# Side-chain recognition between a minibinder and an HNH domain-containing protein

The target was an HNH domain-containing protein from the Terrabacteria group.

Target sequence: MACELCEREVEHLTVHHLIPKQKKGHHGPKINICSACHRQIHNLFDNTRLAQELNSVEKLRNEPQMQKFITWVRKQNPHKRVKVHPHKG

Starting minibinder: GEEAEIQRQIADFLDFADAVVTEAERRGPRAKRKAMRTITAMFEEASDLEARALRLMSTRLIARLRGRGMDTSRLERTARRMIRRAASR

Computed backbone of the complex, before any changes:
Amino acid sequence: MACELCEREVEHLTVHHLIPKQKKGHHGPKINICSACHRQIHNLFDNTRLAQELNSVEKLRNEPQMQKFITWVRKQNPHKRVKVHPHKG
Amino acid sequence: GEEAEIQRQIADFLDFADAVVTEAERRGPRAKRKAMRTITAMFEEASDLEARALRLMSTRLIARLRGRGMDTSRLERTARRMIRRAASR
């Protein structure tokens, strides 16, 4: 499955609410992104900025720090790391 | 060629790591700990690299982050594990 931000094929995608739920985003637009991209979004941007300035996939892709991350992560091969969901444990 | 590509990947990673730390410095100790978890997880995305490349990248990254006053203990443990796995392939 392809990440909507970095476009890598990964085994598992996560859901990012483009408007965070803390800003009443439960029913708003969502994208499916890899865990690496999802963690990076929340490390770089607070919920206020996400809701006000980075509330579409295009705005996230065009953000300069996010672009640098995407450029780097696209060169990394996720196929050697098997992401194991712990539900079987 | 290949050496130049590894150097570009290291530079890109350091650029991202600097941006992550800069934002965490604005937010305080909890954000700094979160930043180190995210940086470590980002480094894990490079697990496909050869042991020599992982050793070089981790050395540069740890030195930079220590110079920024960050607690690199998690990254150090992760880097050692990744390098051992890469060397055994």
């Amino acid at each position: 499955m392809a990440c909507e931000l970095c476009e890598r094929e990964v085994e598992h995608l996560t859901v990012h609410h483009l408007i965070p739920k803390q800003k009443k985003g439960h029913h708003g637009p969502k994208i499916n992104i890899c865990s690496a991209c999802h963690r990076q979004i929340h490390n770089l941007f607070d919920n206020t900025r996400l809701a006000q300035e980075l509330n579409s996939v295009e705005k996230l892709r065009n953000e300069p720090q996010m672009q640098k991350f995407i450029t780097w992560v696209r060169k990394q091969n996720p196929h050697k790391r098997v992401k194991v969901h712990p539900h079987k444990g | 060629g290949e050496e130049a590509e590894i150097q570009r990947q290291i530079a890109d990673f350091l650029d991202f790591a600097d941006a992550v730390v800069t934002e965490a410095e604005r937010r305080g100790p909890r954000a700094k700990r979160k930043a180190m978890r995210t940086i470590t997880a980002m480094f894990e995305e490079a697990s496909d690299l050869e042991a020599r490349a992982l050793r070089l990248m981790s050395t540069r990254l740890i030195a930079r982050l220590r110079g920024r006053g960050m607690d690199t203990s998690r990254l150090e443990r992760t880097a050692r594990r990744m390098i051992r796995r890469a060397a055994s392939r």

All structures and binding outcomes here are predictions drawn from modelled interfaces, not measurements.

## The second helix and the loop beyond it

The E45A form of the binder was predicted to grip the target less tightly than the starting design. E45, on the binder's second helix, had formed a salt bridge with target R39 and rested against target A36 and W72. The variant could not be placed reliably on the target, but alanine presumably lacked the reach and charge to maintain those contacts.

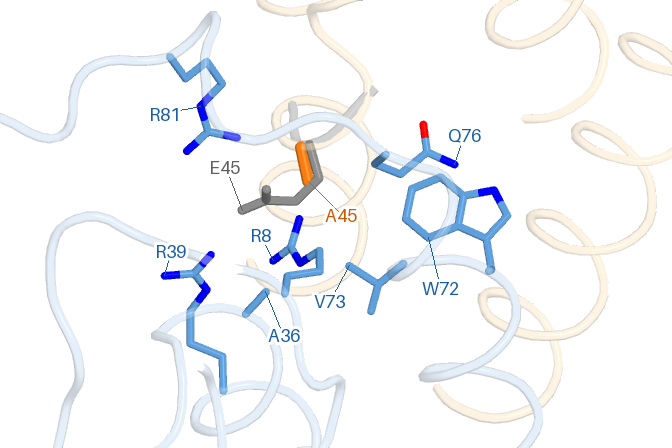
E45A overlaid on the earlier pose, with the old side chain gray, the new one orange and target residues, including A36, R39 and W72, blue. Only one of the repeated predictions is pictured each time, with dashes for its possible hydrogen bonds; the text counts only contacts that most of the models share.

D48I in the binder was expected to lower affinity for the target. The aspartate, in the loop after the second helix, had lain against target N77. No dependable pose emerged for the variant, though a branched hydrocarbon may have been a poor neighbour for that polar amide.

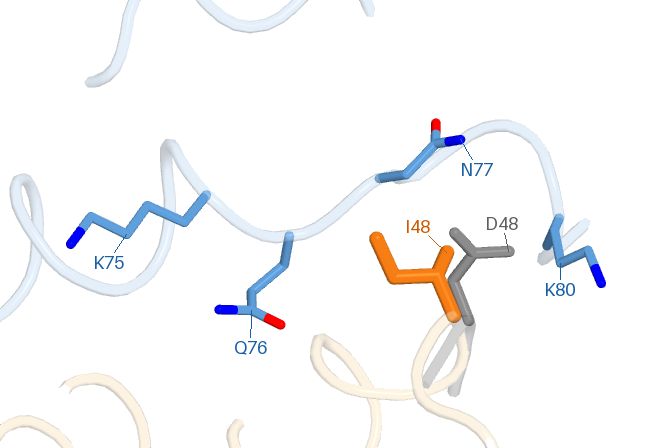
D48I overlaid on the earlier pose, near target Q76, N77 and K80.

Carrying both D12S and A41D, the binder fell far short of the starting design in predicted binding. Its D12, on the first helix, had leaned on target W72, and its A41, on the second, on target R39. Serine shortened one side chain, while aspartate put a charge where a methyl group had fitted. Without a reliable model of the complex, neither could be singled out.

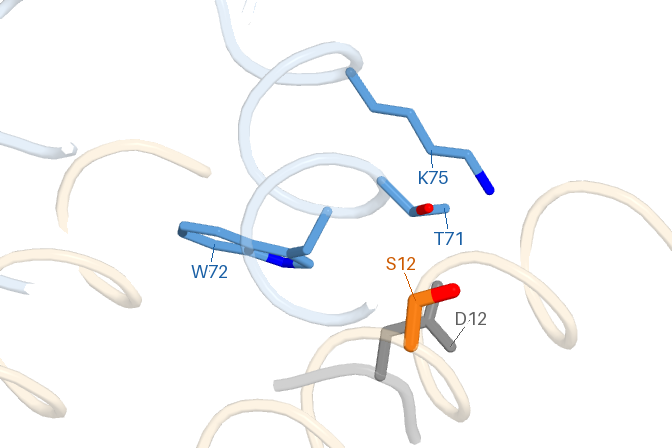
D12S beside target T71, W72 and K75.

The S47V form was modelled as holding the target less tightly. This binder loop serine had only grazed target R81, and the variant's placement was uncertain, so the contacts did not explain the decline.

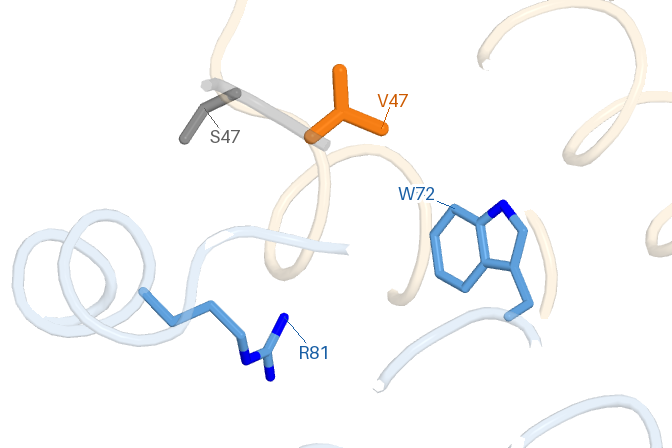
S47V with target W72 and R81.

Together, R27N and A41Y were expected to reduce affinity. Binder R27, on the first helix, had no lasting contact with the target, whereas binder A41 sat against target R39. The variant had no well-defined pose. Both replacements tried for A41 were larger than alanine, which suggested limited room, although each came with a second substitution.

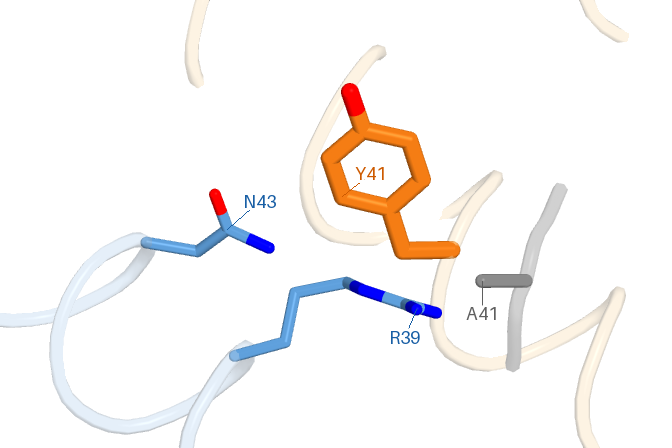
A41Y near target R39 and N43.

## Charged and nonpolar contacts across the two helices

With R8E and D48S, the binder outperformed the starting design in predicted binding. On its first helix, R8 had held a positive charge close to target K75, and E8 replaced that pairing with a salt bridge. In its loop, S48 only brushed target N77, where aspartate had made fuller contact. Relief of charge repulsion was a plausible cause, although the two substitutions were not tested separately. Both were carried forward in the best design so far.

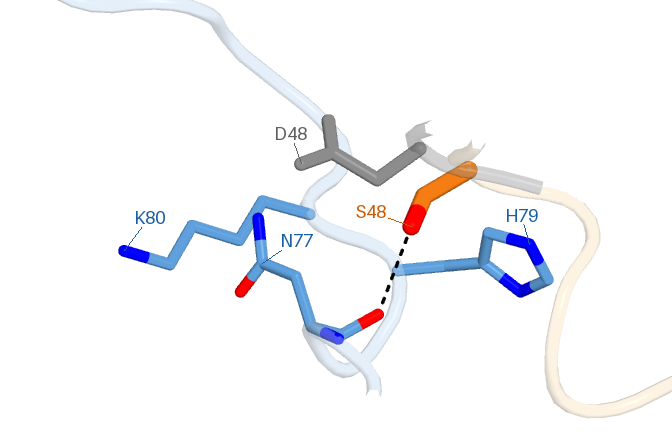
D48S with target N77, H79 and K80.

The E45D form of this new design was predicted to grip the target far less tightly. Binder E45 had now been lying against target A36, W72 and V73, and the variant could not be positioned with confidence. Aspartate kept the charge but was one methylene shorter, so reach appeared to matter in a way that charge could not replace.

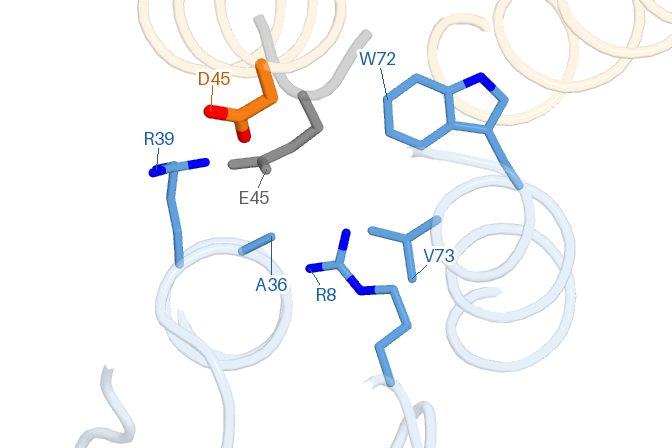
E45D among target A36, R39, W72 and V73.

A19K and M42K in the binder were expected to lower affinity sharply. Its A19 had touched target K68 and made a backbone hydrogen bond with target Q65, while its M42 nestled against the rings of target F69 and W72. No trustworthy pose was obtained. Burying a lysine charge against that nonpolar surface was probably costly, though crowding or repulsion near target K68 could also have contributed.

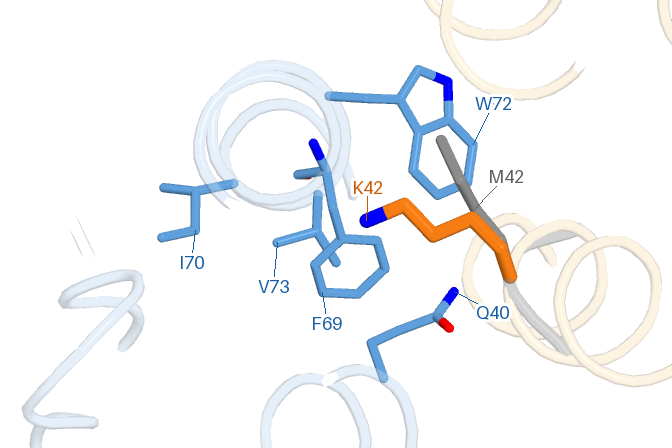
M42K overlaid on the earlier pose, beside target F69, W72 and V73.

The variant carrying D15N and F16R greatly underperformed the best design so far in computed binding. On the binder's first helix, D15 had formed a salt bridge with target K68, and F16 had fitted against target L44, K68 and F69. The new arrangement was unresolved. The pair removed an acid and an aromatic ring while adding positive charge near a lysine, and any of these changes might have hurt.

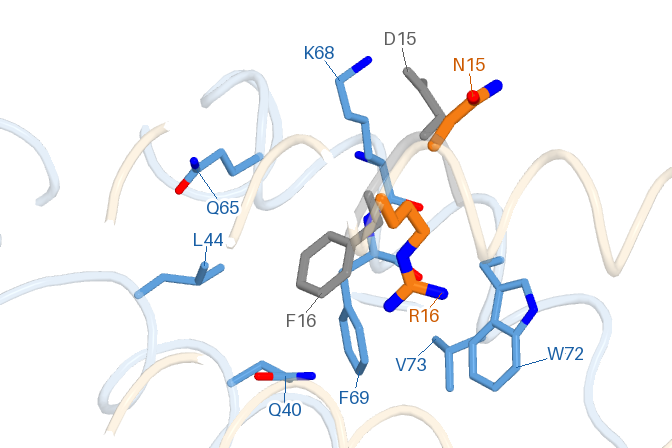
D15N and F16R overlaid on the earlier pose, near target L44, K68 and F69.

## The rim and the surroundings of target W72

The K34Y form was predicted to hold the target less firmly. K34, on the binder's second helix, had lain against target N43 and donated a hydrogen bond to the backbone of target H42. Tyrosine kept the first contact but lost the second, suggesting that a flexible amine suited this polar edge better than a ring.

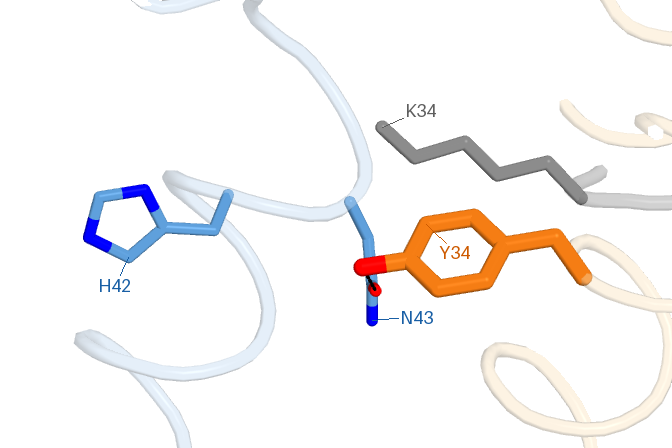
K34Y beside target H42 and N43.

E50S in the binder was expected to raise affinity. Neither glutamate nor serine at this loop position made a persistent contact with the target, but M57, on the binder's third helix, now reached target W72. The benefit may therefore have been indirect, with the altered loop letting that helix settle differently. E50S was retained alongside R8E and D48S.

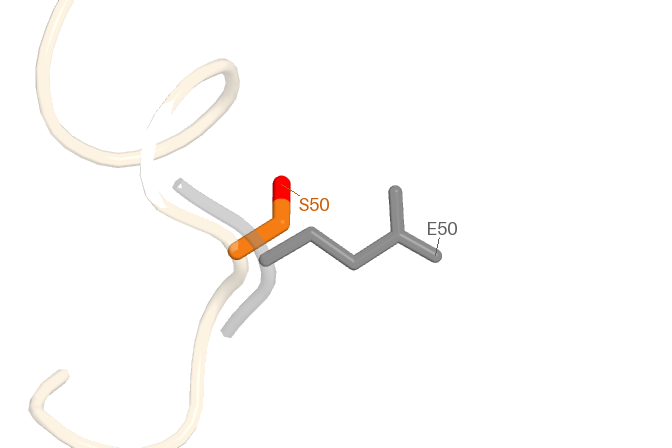
E50S, with no target residue close enough to be drawn.

Bearing E45T, the binder fell far behind this updated design in predicted binding. Glutamate had rested on target A36 and W72, whereas threonine hydrogen-bonded to target W72 and touched target V73. Binder M42 gained a backbone hydrogen bond with target W72, but the first helix lost contacts: its Q9 gave up a backbone hydrogen bond with target W72 and packing against target K75, and its D15 no longer packed against target K68. As with alanine and aspartate, a shorter side chain seemed a poor replacement, here perhaps shifting how the binder sat.

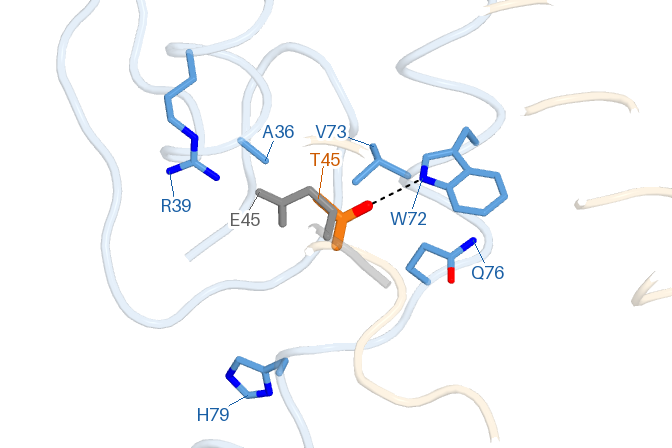
E45T among target A36, R39, W72 and V73.

The form combining V20K and E23H was modelled as gripping far less tightly. On the binder's first helix, V20 had only skimmed target L44 and Q65, and E23 had made glancing contact with the same glutamine. Such light contacts did not account for so large a drop, and the variant had no reliable pose. A lysine in place of valine may have disturbed nonpolar packing nearby.

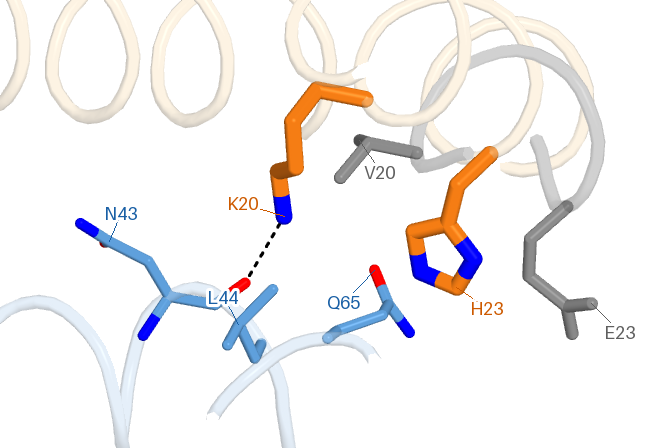
V20K and E23H near target N43, L44 and Q65.

E8D with K34I was expected to weaken binding. At binder position 8, the shorter acid lost the salt bridge and scarcely reached target K75. At binder position 34, isoleucine kept only a trace of lysine's contact with target N43, and binder M57 also came away from target W72. The effects could not be separated, although the result agreed with K34Y in favoring lysine at that edge.

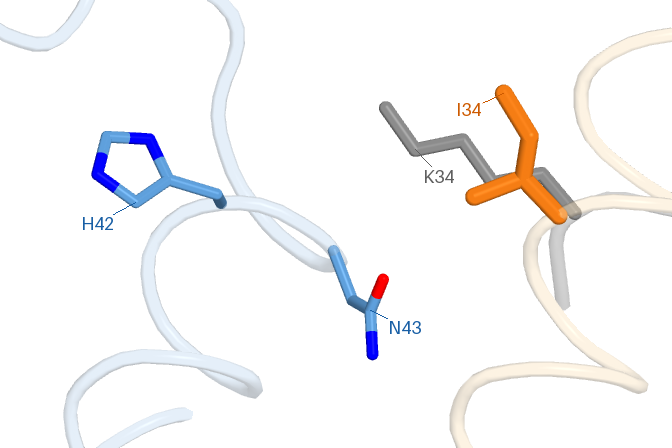
K34I beside target H42 and N43.

## The first helix opposite target W72 and K75

The binder carrying F13M far outperformed the best design so far in predicted binding. Methionine lay against target W72, as phenylalanine had, and the contact changes appeared elsewhere. Binder T38 and M42 gained backbone hydrogen bonds with target Q40 and W72, respectively, while that tryptophan lost its backbone hydrogen bond with binder Q9 and its packing with binder E45. A flexible thioether may have accommodated the indole better than a rigid ring, allowing the second helix to seat more favorably. F13M was carried forward.

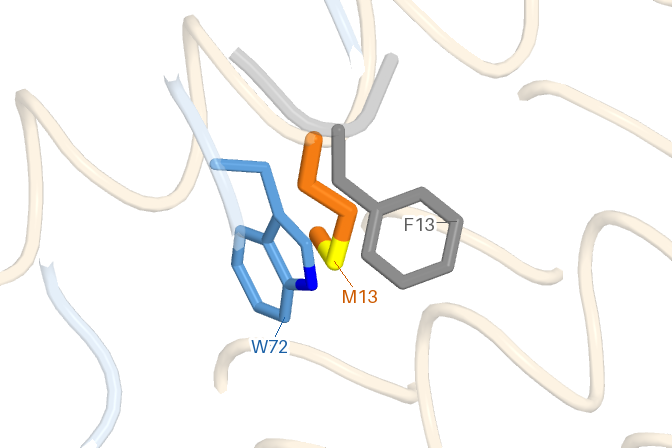
F13M against target W72.

The E8W form of that design was predicted to grip the target about as tightly. Tryptophan made only marginal contact with target K75, and the salt bridge disappeared. The bridge thus seemed dispensable in this design, suggesting that any earlier benefit of R8E owed more to removing arginine. With no clear gain from the substitution, glutamate stayed.

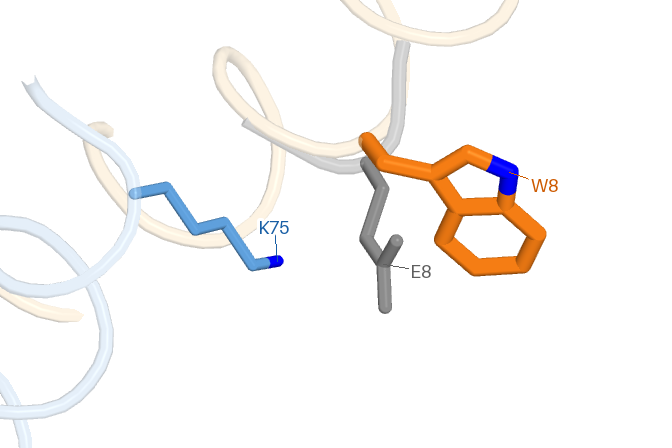
E8W beside target K75.

## The assembled interface

The best design overall carried R8E, F13M, D48S and E50S. It was predicted to bind far better than the starting design, and its interface was modelled with confidence.

Final sequence: GEEAEIQEQIADMLDFADAVVTEAERRGPRAKRKAMRTITAMFEEASSLSARALRLMSTRLIARLRGRGMDTSRLERTARRMIRRAASR

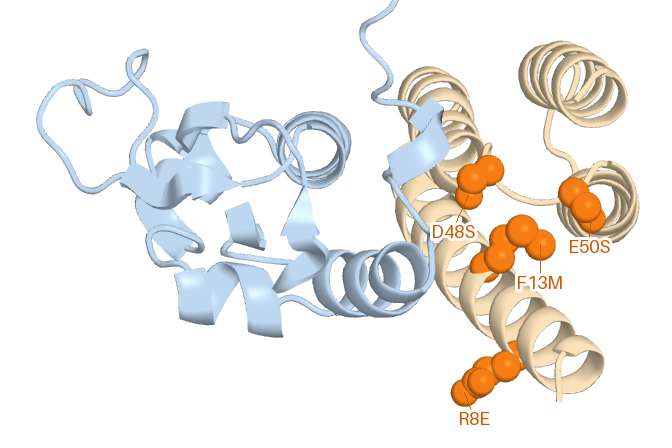
The whole final complex, with the target pale blue, the binder pale orange and the side chains that differ from the start as orange spheres.

The predictions favored a binder that covered target F69 and W72 with nonpolar side chains. Binder M13, M42, A46 and M57 gathered around the tryptophan, and binder F16 spanned target L44, K68 and F69. Methionine was strongly preferred to phenylalanine at binder position 13. Position 45, finally resting against target A36 and V73, favored glutamate over every shorter residue tried.

Around this centre, the favored design met the target's positive charges with acids, pairing binder E8 and D12 with target K75, binder D15 with target K68, and binder E44 with target R39, although position 8 also accepted tryptophan. It kept binder K34 and T38 against target N43, and had serines at loop positions 47, 48 and 50. The predictions argued against shortening binder E45, replacing binder K34, or putting branched hydrophobic residues at binder positions 47 and 48. More tentatively, because the evidence came from paired substitutions, they also disfavored larger residues at binder position 41 and positive charges at binder positions 8, 16, 19, 20 and 42.